Swaps in an antibody Fv against a PqqD family protein

The target was a PqqD family protein from Bacillota: MEIIKRYCIKPNFVLRRIAGEYAIVPVDVESELTNAVMQPNETAAFIWQTFQQPMTEAEVVEKVKQEFDAPEEVIQNAVHRFVVESLKLRILEEKIK

The starting Fv, numbered sequentially along each chain: VH: QVQLVQSGAEVKKPGSSVKVSCKASGGTLYNSEVSWVRQAPGQGLEWMGWIIPIFDATNYAQKFQGRVIITADESSNTAYMELNSLKSEDTAVYYCAKRGVRRRPGGIYRRRPYSEIWGQGTMVTVSS VL: DIVLTQTPLSLPVSLGDQASISCRSSQSVLDSDGDYSLHWYLQKPGQSPKLLIYKASNRASGVPDRFSGSGSGTDFTLKISRVEAEDLGVYFCSQDNSGFEMTFGAGTKLELK

In silico complex, binder last:
Amino acid sequence: MEIIKRYCIKPNFVLRRIAGEYAIVPVDVESELTNAVMQPNETAAFIWQTFQQPMTEAEVVEKVKQEFDAPEEVIQNAVHRFVVESLKLRILEEKIK
Amino acid sequence: QVQLVQSGAEVKKPGSSVKVSCKASGGTLYNSEVSWVRQAPGQGLEWMGWIIPIFDATNYAQKFQGRVIITADESSNTAYMELNSLKSEDTAVYYCAKRGVRRRPGGIYRRRPYSEIWGQGTMVTVSS
Amino acid sequence: DIVLTQTPLSLPVSLGDQASISCRSSQSVLDSDGDYSLHWYLQKPGQSPKLLIYKASNRASGVPDRFSGSGSGTDFTLKISRVEAEDLGVYFCSQDNSGFEMTFGAGTKLELK
Repeated sequence: MEIIKRYCIKPNFVLRRIAGEYAIVPVDVESELTNAVMQPNETAAFIWQTFQQPMTEAEVVEKVKQEFDAPEEVIQNAVHRFVVESLKLRILEEKIK
Repeated sequence: QVQLVQSGAEVKKPGSSVKVSCKASGGTLYNSEVSWVRQAPGQGLEWMGWIIPIFDATNYAQKFQGRVIITADESSNTAYMELNSLKSEDTAVYYCAKRGVRRRPGGIYRRRPYSEIWGQGTMVTVSS
Repeated sequence: DIVLTQTPLSLPVSLGDQASISCRSSQSVLDSDGDYSLHWYLQKPGQSPKLLIYKASNRASGVPDRFSGSGSGTDFTLKISRVEAEDLGVYFCSQDNSGFEMTFGAGTKLELK
């Protein structure tokens, strides 16, 4: 039996554009690049936005496919890397449902 | 108007390497899929691989695995193809081609990109 | 690998003729979106290939409506309703179906009689 995990961005982080660059910053600090916990590129920023609701990796992959014309395996790898890194940085949390 | 301009022709000895550049103007290369395709004199087209920089992804044809390195540099808007351990059979015109990977934003009707732009080609001659 | 077989390899025509070029794939080129990942290019002497038709039947931007693509499964056709001098050159089909390496047909040379 395969266990399907859901993830969601913690509520104390926001995505901002600062000087033309994406930055994920905690809500209780100044919105500056020096306070960013992550500086995502365009695709990672989209993945972050999609994880604003509890989602499985597969569900997020489908959302990314709607916006980007790239091979499914490429998208799967990008979503998985985002999840691993974001869990390590403690900006993403696993939800049990 | 999007254009791809490739580096100039090269003459190489067997066993050496070549690095061909492909610079985009009038559009960004970093959010594109960039493919490299070669054509030996009087022959057909042969795909070598692609890079999709915004996904940090490359894919190489099995025939070239281990000899080809495809990279992209966002700041210079340039992709590169490096082919190592050259043989006389590698004599060909090398093309880059790009297509956008971003689907139409914001609409409820999404369509795949349909534009594809090719560079002018770079002749690489491998001879003793 | 998916092998693409083009026929004929040489197609002599007079200006104003209709022309028809076939491309047969060794396996299905239907992708997960329901599109045929089968494309057509024209290469004129000394030039890079230019995309004419993508996903079997869609004309690329700037391609005249005398060019049309059709087909399904493994059998695909490019038609030119009235050949003009600028249409002469070598036509290639290609496929880039997910999970396979991109491949090209051997080409069909459209040339004057």

All structures and binding effects described here were computed, and none was measured.

Heavy-chain I54S with light-chain S98E was predicted to be severely damaging. Heavy-chain Ile54 had packed against target Thr43 and made backbone hydrogen bonds to Asn41 and Thr43, while light-chain Ser98 had no stable contact. The mutant could not be placed reliably. Serine may have been too small for that packing, but neither swap was tested alone.

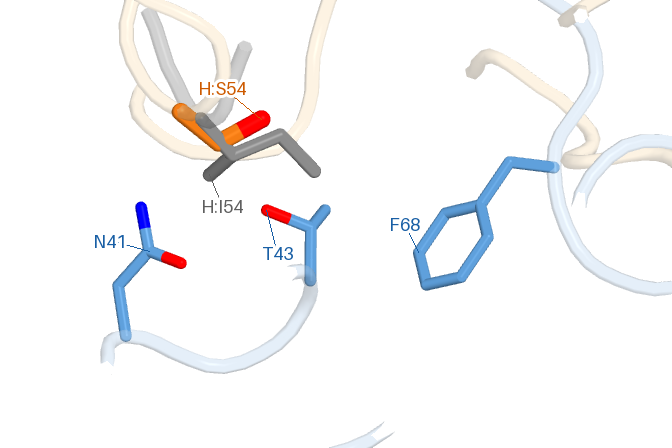
Heavy-chain I54S overlaid on the baseline pose near target Asn41 and Thr43, with the old side chain gray, the new orange and target residues blue. Each close-up shows one of several predicted models, with close polar atoms joined by dashes; some don't hold up in repeat predictions, and the text doesn't count them.

Heavy-chain P105H gave a predicted loss. Neither proline nor histidine held a steady target contact, but the salt bridge from heavy-chain Arg99 to target Asp69 disappeared, suggesting an indirect effect on the shape of CDR-H3.

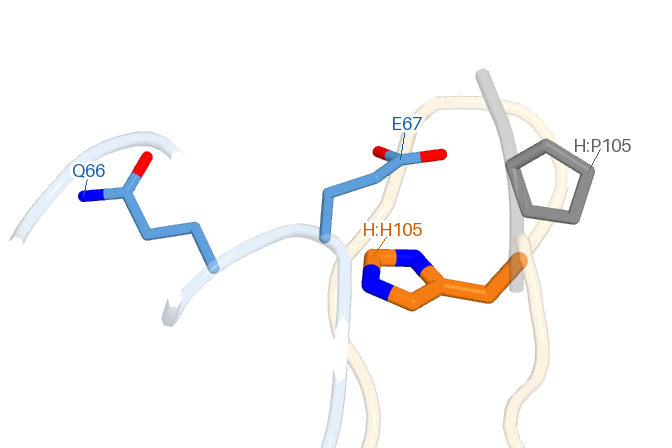
Heavy-chain P105H near target Gln66 and Glu67.

Pairing heavy-chain R99H and V101S was predicted to be strongly deleterious, leaving no reliable pose. Both original residues had held target Asp69, Arg99 through a salt bridge and a hydrogen bond, and Val101 through backbone pairing. Histidine, shorter and mostly uncharged, probably could not replace the bridge, though serine may also have contributed.

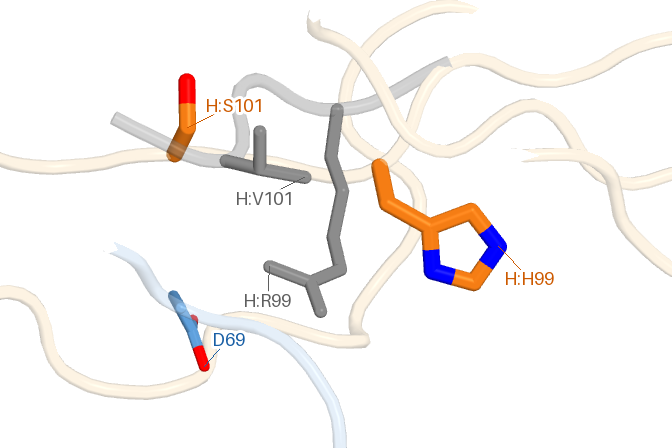
Heavy-chain R99H and V101S overlaid on the baseline pose near target Asp69.

Heavy-chain I54L, D56F, R103K and P105L together brought a predicted gain and became the baseline. In CDR-H2, Leu54 kept the backbone bonds and added packing on target Glu42, while Phe56 grazed target Asn41 and Arg81. In CDR-H3, Lys103 kept hydrogen bonds to the backbone of target Lys65 and Glu67 but gave up the Asp69 salt bridge and Gln66 packing. Heavy-chain Leu105 made no lasting contact, and its neighbor Arg104 gained a salt bridge to target Glu67. The new contacts apparently outweighed those lost.

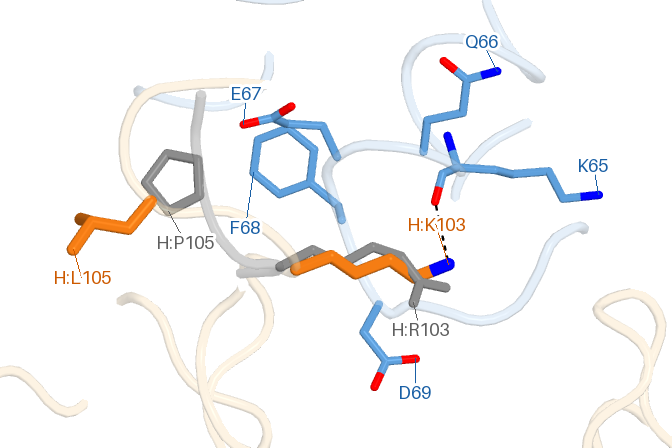
Heavy-chain R103K and P105L beside target Lys65 through Asp69.

A mutant carrying heavy-chain L54I, F56D, G100P and Y109F showed a large predicted loss, with no dependable pose. It undid both CDR-H2 swaps and changed two CDR-H3 residues that lacked steady contacts. Proline may have strained the backbone between heavy-chain Arg99 and Val101, but its effect was not isolated.

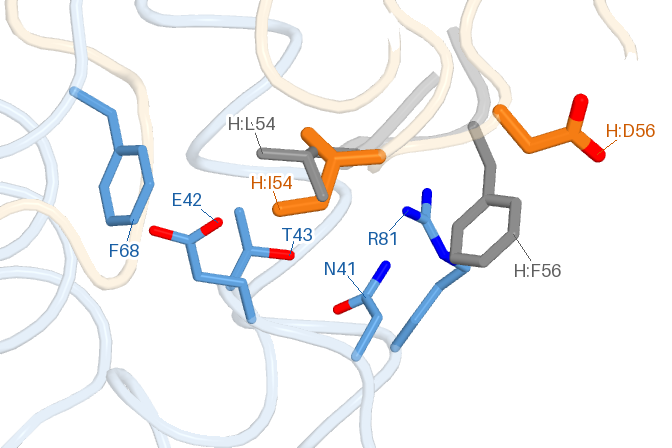
Heavy-chain L54I and F56D overlaid on the baseline pose near target Asn41, Glu42, Thr43 and Arg81.

Heavy-chain F56D alone was predicted to be damaging. Aspartate still brushed target Arg81, without forming a salt bridge, and lost the light contact with Asn41. Phenylalanine thus contributed in its own right, perhaps by covering more of the interface edge.

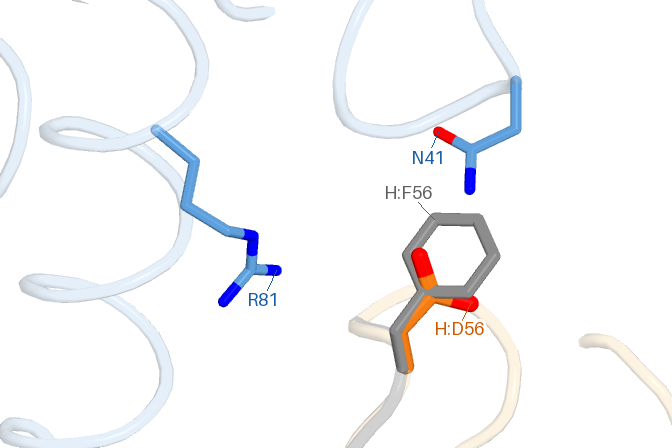
Heavy-chain F56D near target Asn41 and Arg81.

Heavy-chain Y109R with light-chain G99S was predicted to be advantageous, and both swaps entered the baseline. Neither position touched the target steadily before or after, so contacts did not explain the gain. Added positive charge may have suited the acidic site.

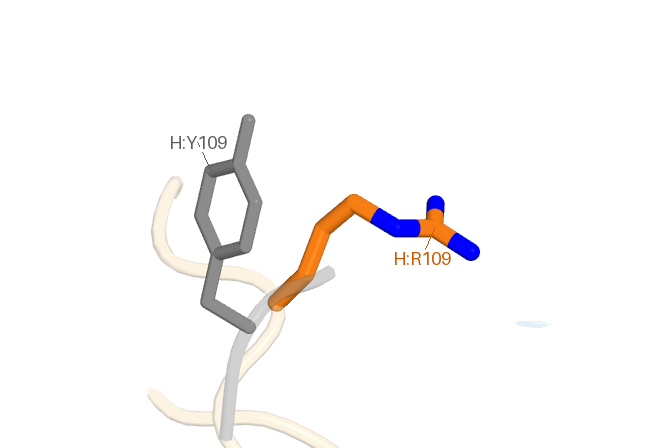
Heavy-chain Y109R, with no target residue close enough to draw.

Combining heavy-chain P53I, F55Y, R99K and V101T produced a large predicted loss and no trustworthy pose. Heavy-chain Phe55 had nestled among target Thr43, Val64, Phe68, Ala70, Val74, Ile75 and Ala78, a mostly nonpolar pocket where a tyrosine hydroxyl might fit poorly. The other swaps altered a residue grazing target Asn41 and two holding Asp69, so the cause remained unresolved.

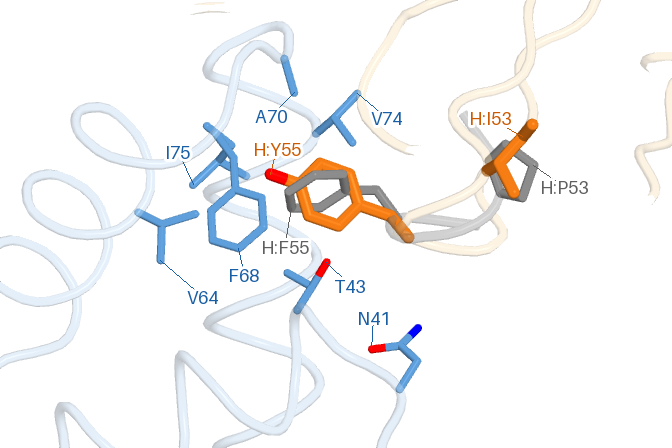
Heavy-chain F55Y and P53I near target Asn41, Val64, Phe68, Val74 and Ile75.

The single swap heavy-chain R104M was predicted to be highly deleterious. Arginine had packed on target Gln66 and Glu67, hydrogen-bonded to the Gln66 backbone and formed a salt bridge with Glu67. Methionine offered length without the charge or hydrogen-bond donors, which probably explained why no reliable pose emerged.

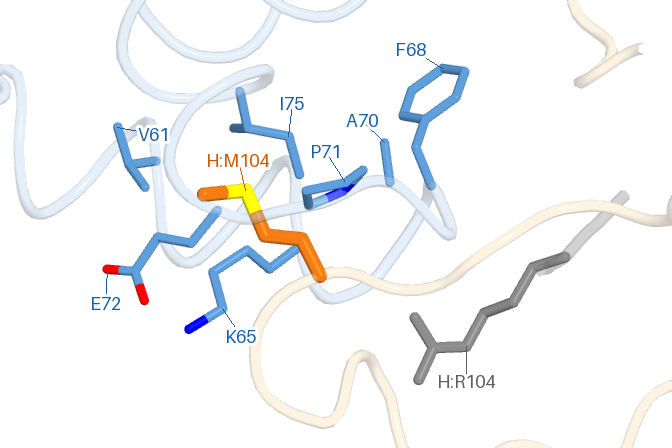
Heavy-chain R104M overlaid on the baseline pose near target Lys65, Phe68 and Glu72.

Heavy-chain P53S, L54P, R99A and R102F led to a large predicted loss, and the complex became uncertain. The CDR-H2 swaps lay beside target Asn41, while those in CDR-H3 removed the charges behind salt bridges from Arg99 to target Asp69 and from Arg102 to target Glu42 and Glu67. Leaving those acids unpaired was a plausible cause.

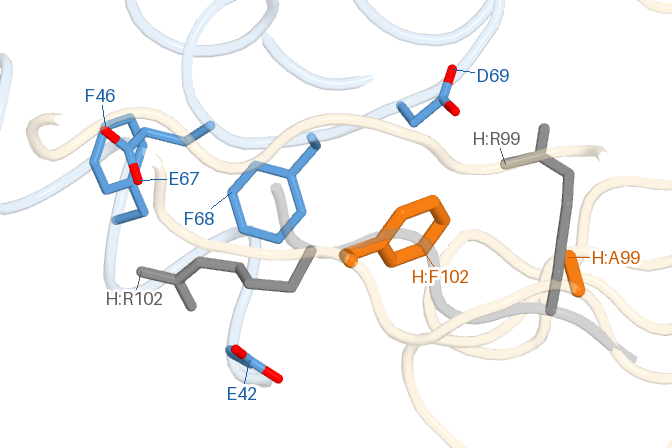
Heavy-chain R102F and R99A overlaid on the baseline pose near target Glu42, Glu67 and Asp69.

On its own, heavy-chain V101T was predicted to be severely damaging. The backbone bond to target Asp69 survived, and heavy-chain Phe56 gained packing on target Asn41. However, heavy-chain Arg99 lost its bridge to Asp69, and heavy-chain Arg104 its hydrogen bond to target Gln66. Threonine closely matched valine in shape, so its polar hydroxyl may have unsettled the loop.

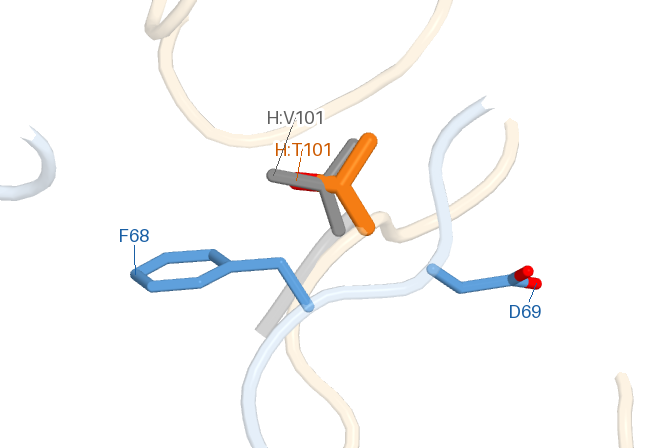
Heavy-chain V101T near target Phe68 and Asp69.

For heavy-chain V101A, R102S, R104K and G106R, the result was a large predicted loss. CDR-H3 appeared to slip by one residue: Ser102 took over the backbone bond to target Asp69, Lys103 the bridges to target Glu42 and Glu67, and Lys104 the former contacts of Lys103. Heavy-chain Arg106 reached target Gln66, but heavy-chain Arg99 lost its bridge and Leu54 its packing on target Glu42. The shifted contacts seemingly could not compensate.

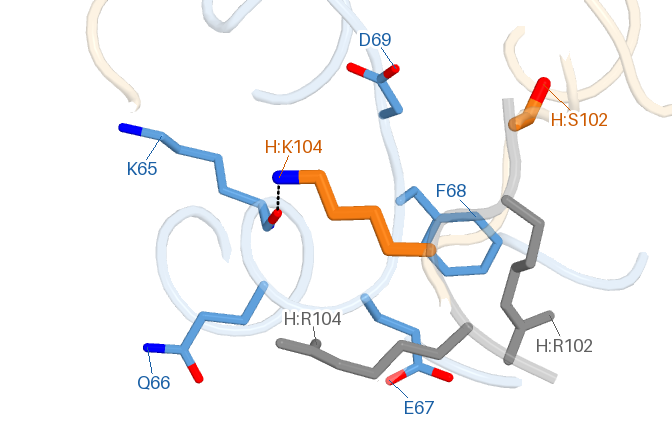
Heavy-chain R104K and R102S beside target Lys65 through Asp69, with the old binder overlaid on the new pose.

Heavy-chain L54P was predicted to be deleterious. Proline kept the backbone bonds to target Asn41 and Thr43 but lost leucine's packing on Asn41, Glu42 and Thr43, suggesting that the side chain mattered too. Elsewhere, heavy-chain Arg102 gained packing on target Glu67, and heavy-chain Arg104 lost it on target Gln66.

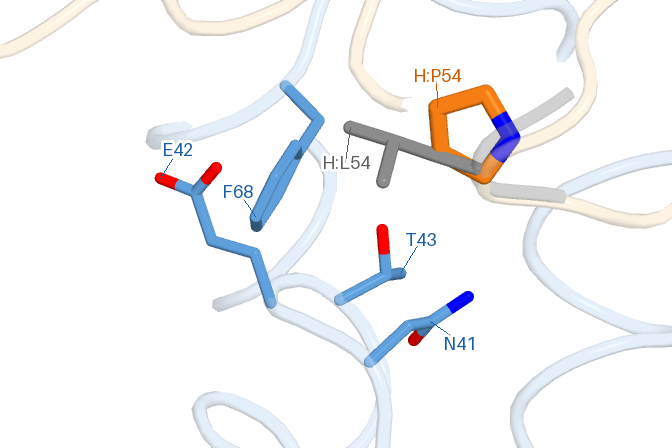
Heavy-chain L54P near target Asn41, Glu42 and Thr43.

With heavy-chain K103H came a large predicted loss and no credible pose. Lysine had lain along target Glu67, Phe68 and Asp69, hydrogen-bonding to the backbone of Lys65 and Glu67. Histidine probably lacked the reach and charge shared by lysine and the original arginine.

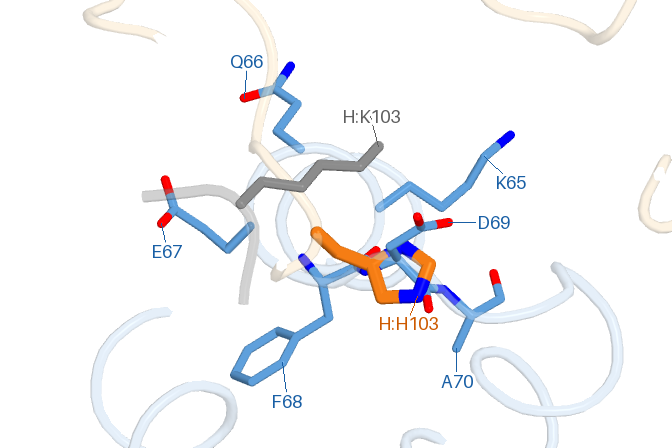
Heavy-chain K103H overlaid on the baseline pose beside target Lys65 through Ala70.

Heavy-chain L54Q plus V101H was predicted to be strongly damaging, and the mutant could not be positioned with confidence. Glutamine put a polar group where leucine had packed on target Asn41 through Thr43, and histidine put a bulkier ring beside target Asp69. Either could have been responsible.

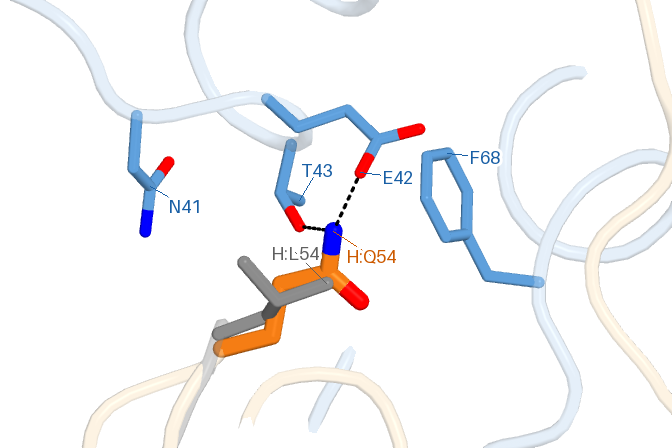
Heavy-chain L54Q near target Asn41, Glu42 and Thr43.

Heavy-chain E33V, in CDR-H1, was predicted to be beneficial and joined the baseline. Glutamate had made no stable contact, whereas valine lightly touched target Asp69. Light-chain Phe100 gained packing on target Asp69 and Ala70, and heavy-chain Arg102 on target Glu42, although heavy-chain Arg104 let go of target Gln66. Removing a negative charge near Asp69 may have relieved repulsion.

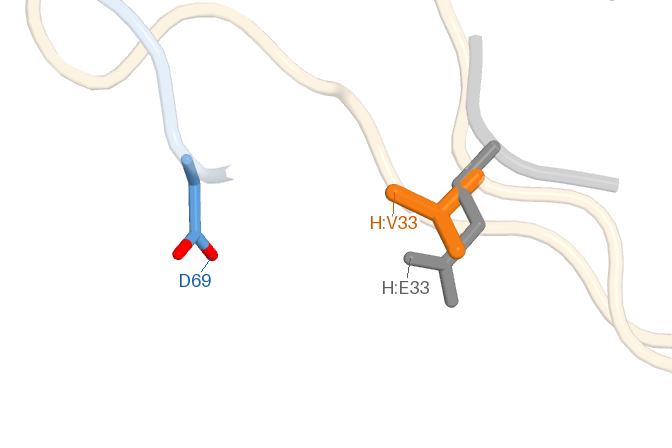
Heavy-chain E33V near target Asp69.

The best design carried heavy-chain E33V, I54L, D56F, R103K, P105L and Y109R with light-chain G99S, for a large predicted gain over the start: VH: QVQLVQSGAEVKKPGSSVKVSCKASGGTLYNSVVSWVRQAPGQGLEWMGWIIPLFFATNYAQKFQGRVIITADESSNTAYMELNSLKSEDTAVYYCAKRGVRKRLGGIRRRRPYSEIWGQGTMVTVSS VL: DIVLTQTPLSLPVSLGDQASISCRSSQSVLDSDGDYSLHWYLQKPGQSPKLLIYKASNRASGVPDRFSGSGSGTDFTLKISRVEAEDLGVYFCSQDNSSFEMTFGAGTKLELK

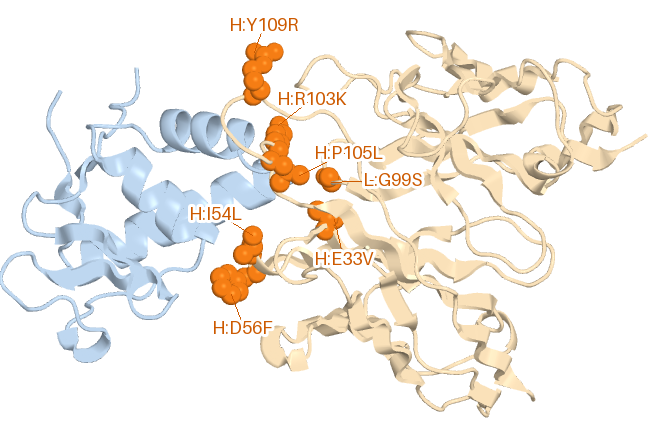
The final complex, with the target pale blue, the binder pale orange and side chains that differ from the start as orange spheres.

The predictions favored a basic CDR-H3 against the target's acidic Glu42, Glu67 and Asp69. On the heavy chain, that meant Arg99, Arg102 and Arg104 for salt bridges, a long basic residue at 103 along the target backbone, and nonpolar Val101. They also favored a hydrophobic CDR-H2, with Phe55 in the nonpolar pocket, Leu54 on target Glu42 and Thr43, and Phe56 on target Asn41. Heavy-chain Trp50 and light-chain Phe100 covered target Pro71, though neither was varied.

The predictions argued against acids at heavy-chain 33 and 56, proline at 54, threonine at 101, histidine at 103 or 105, and methionine at 104. Every mutant that replaced heavy-chain Arg99 or broke its bridge to target Asp69 was a predicted loss, even when the swap looked conservative or made no contact itself.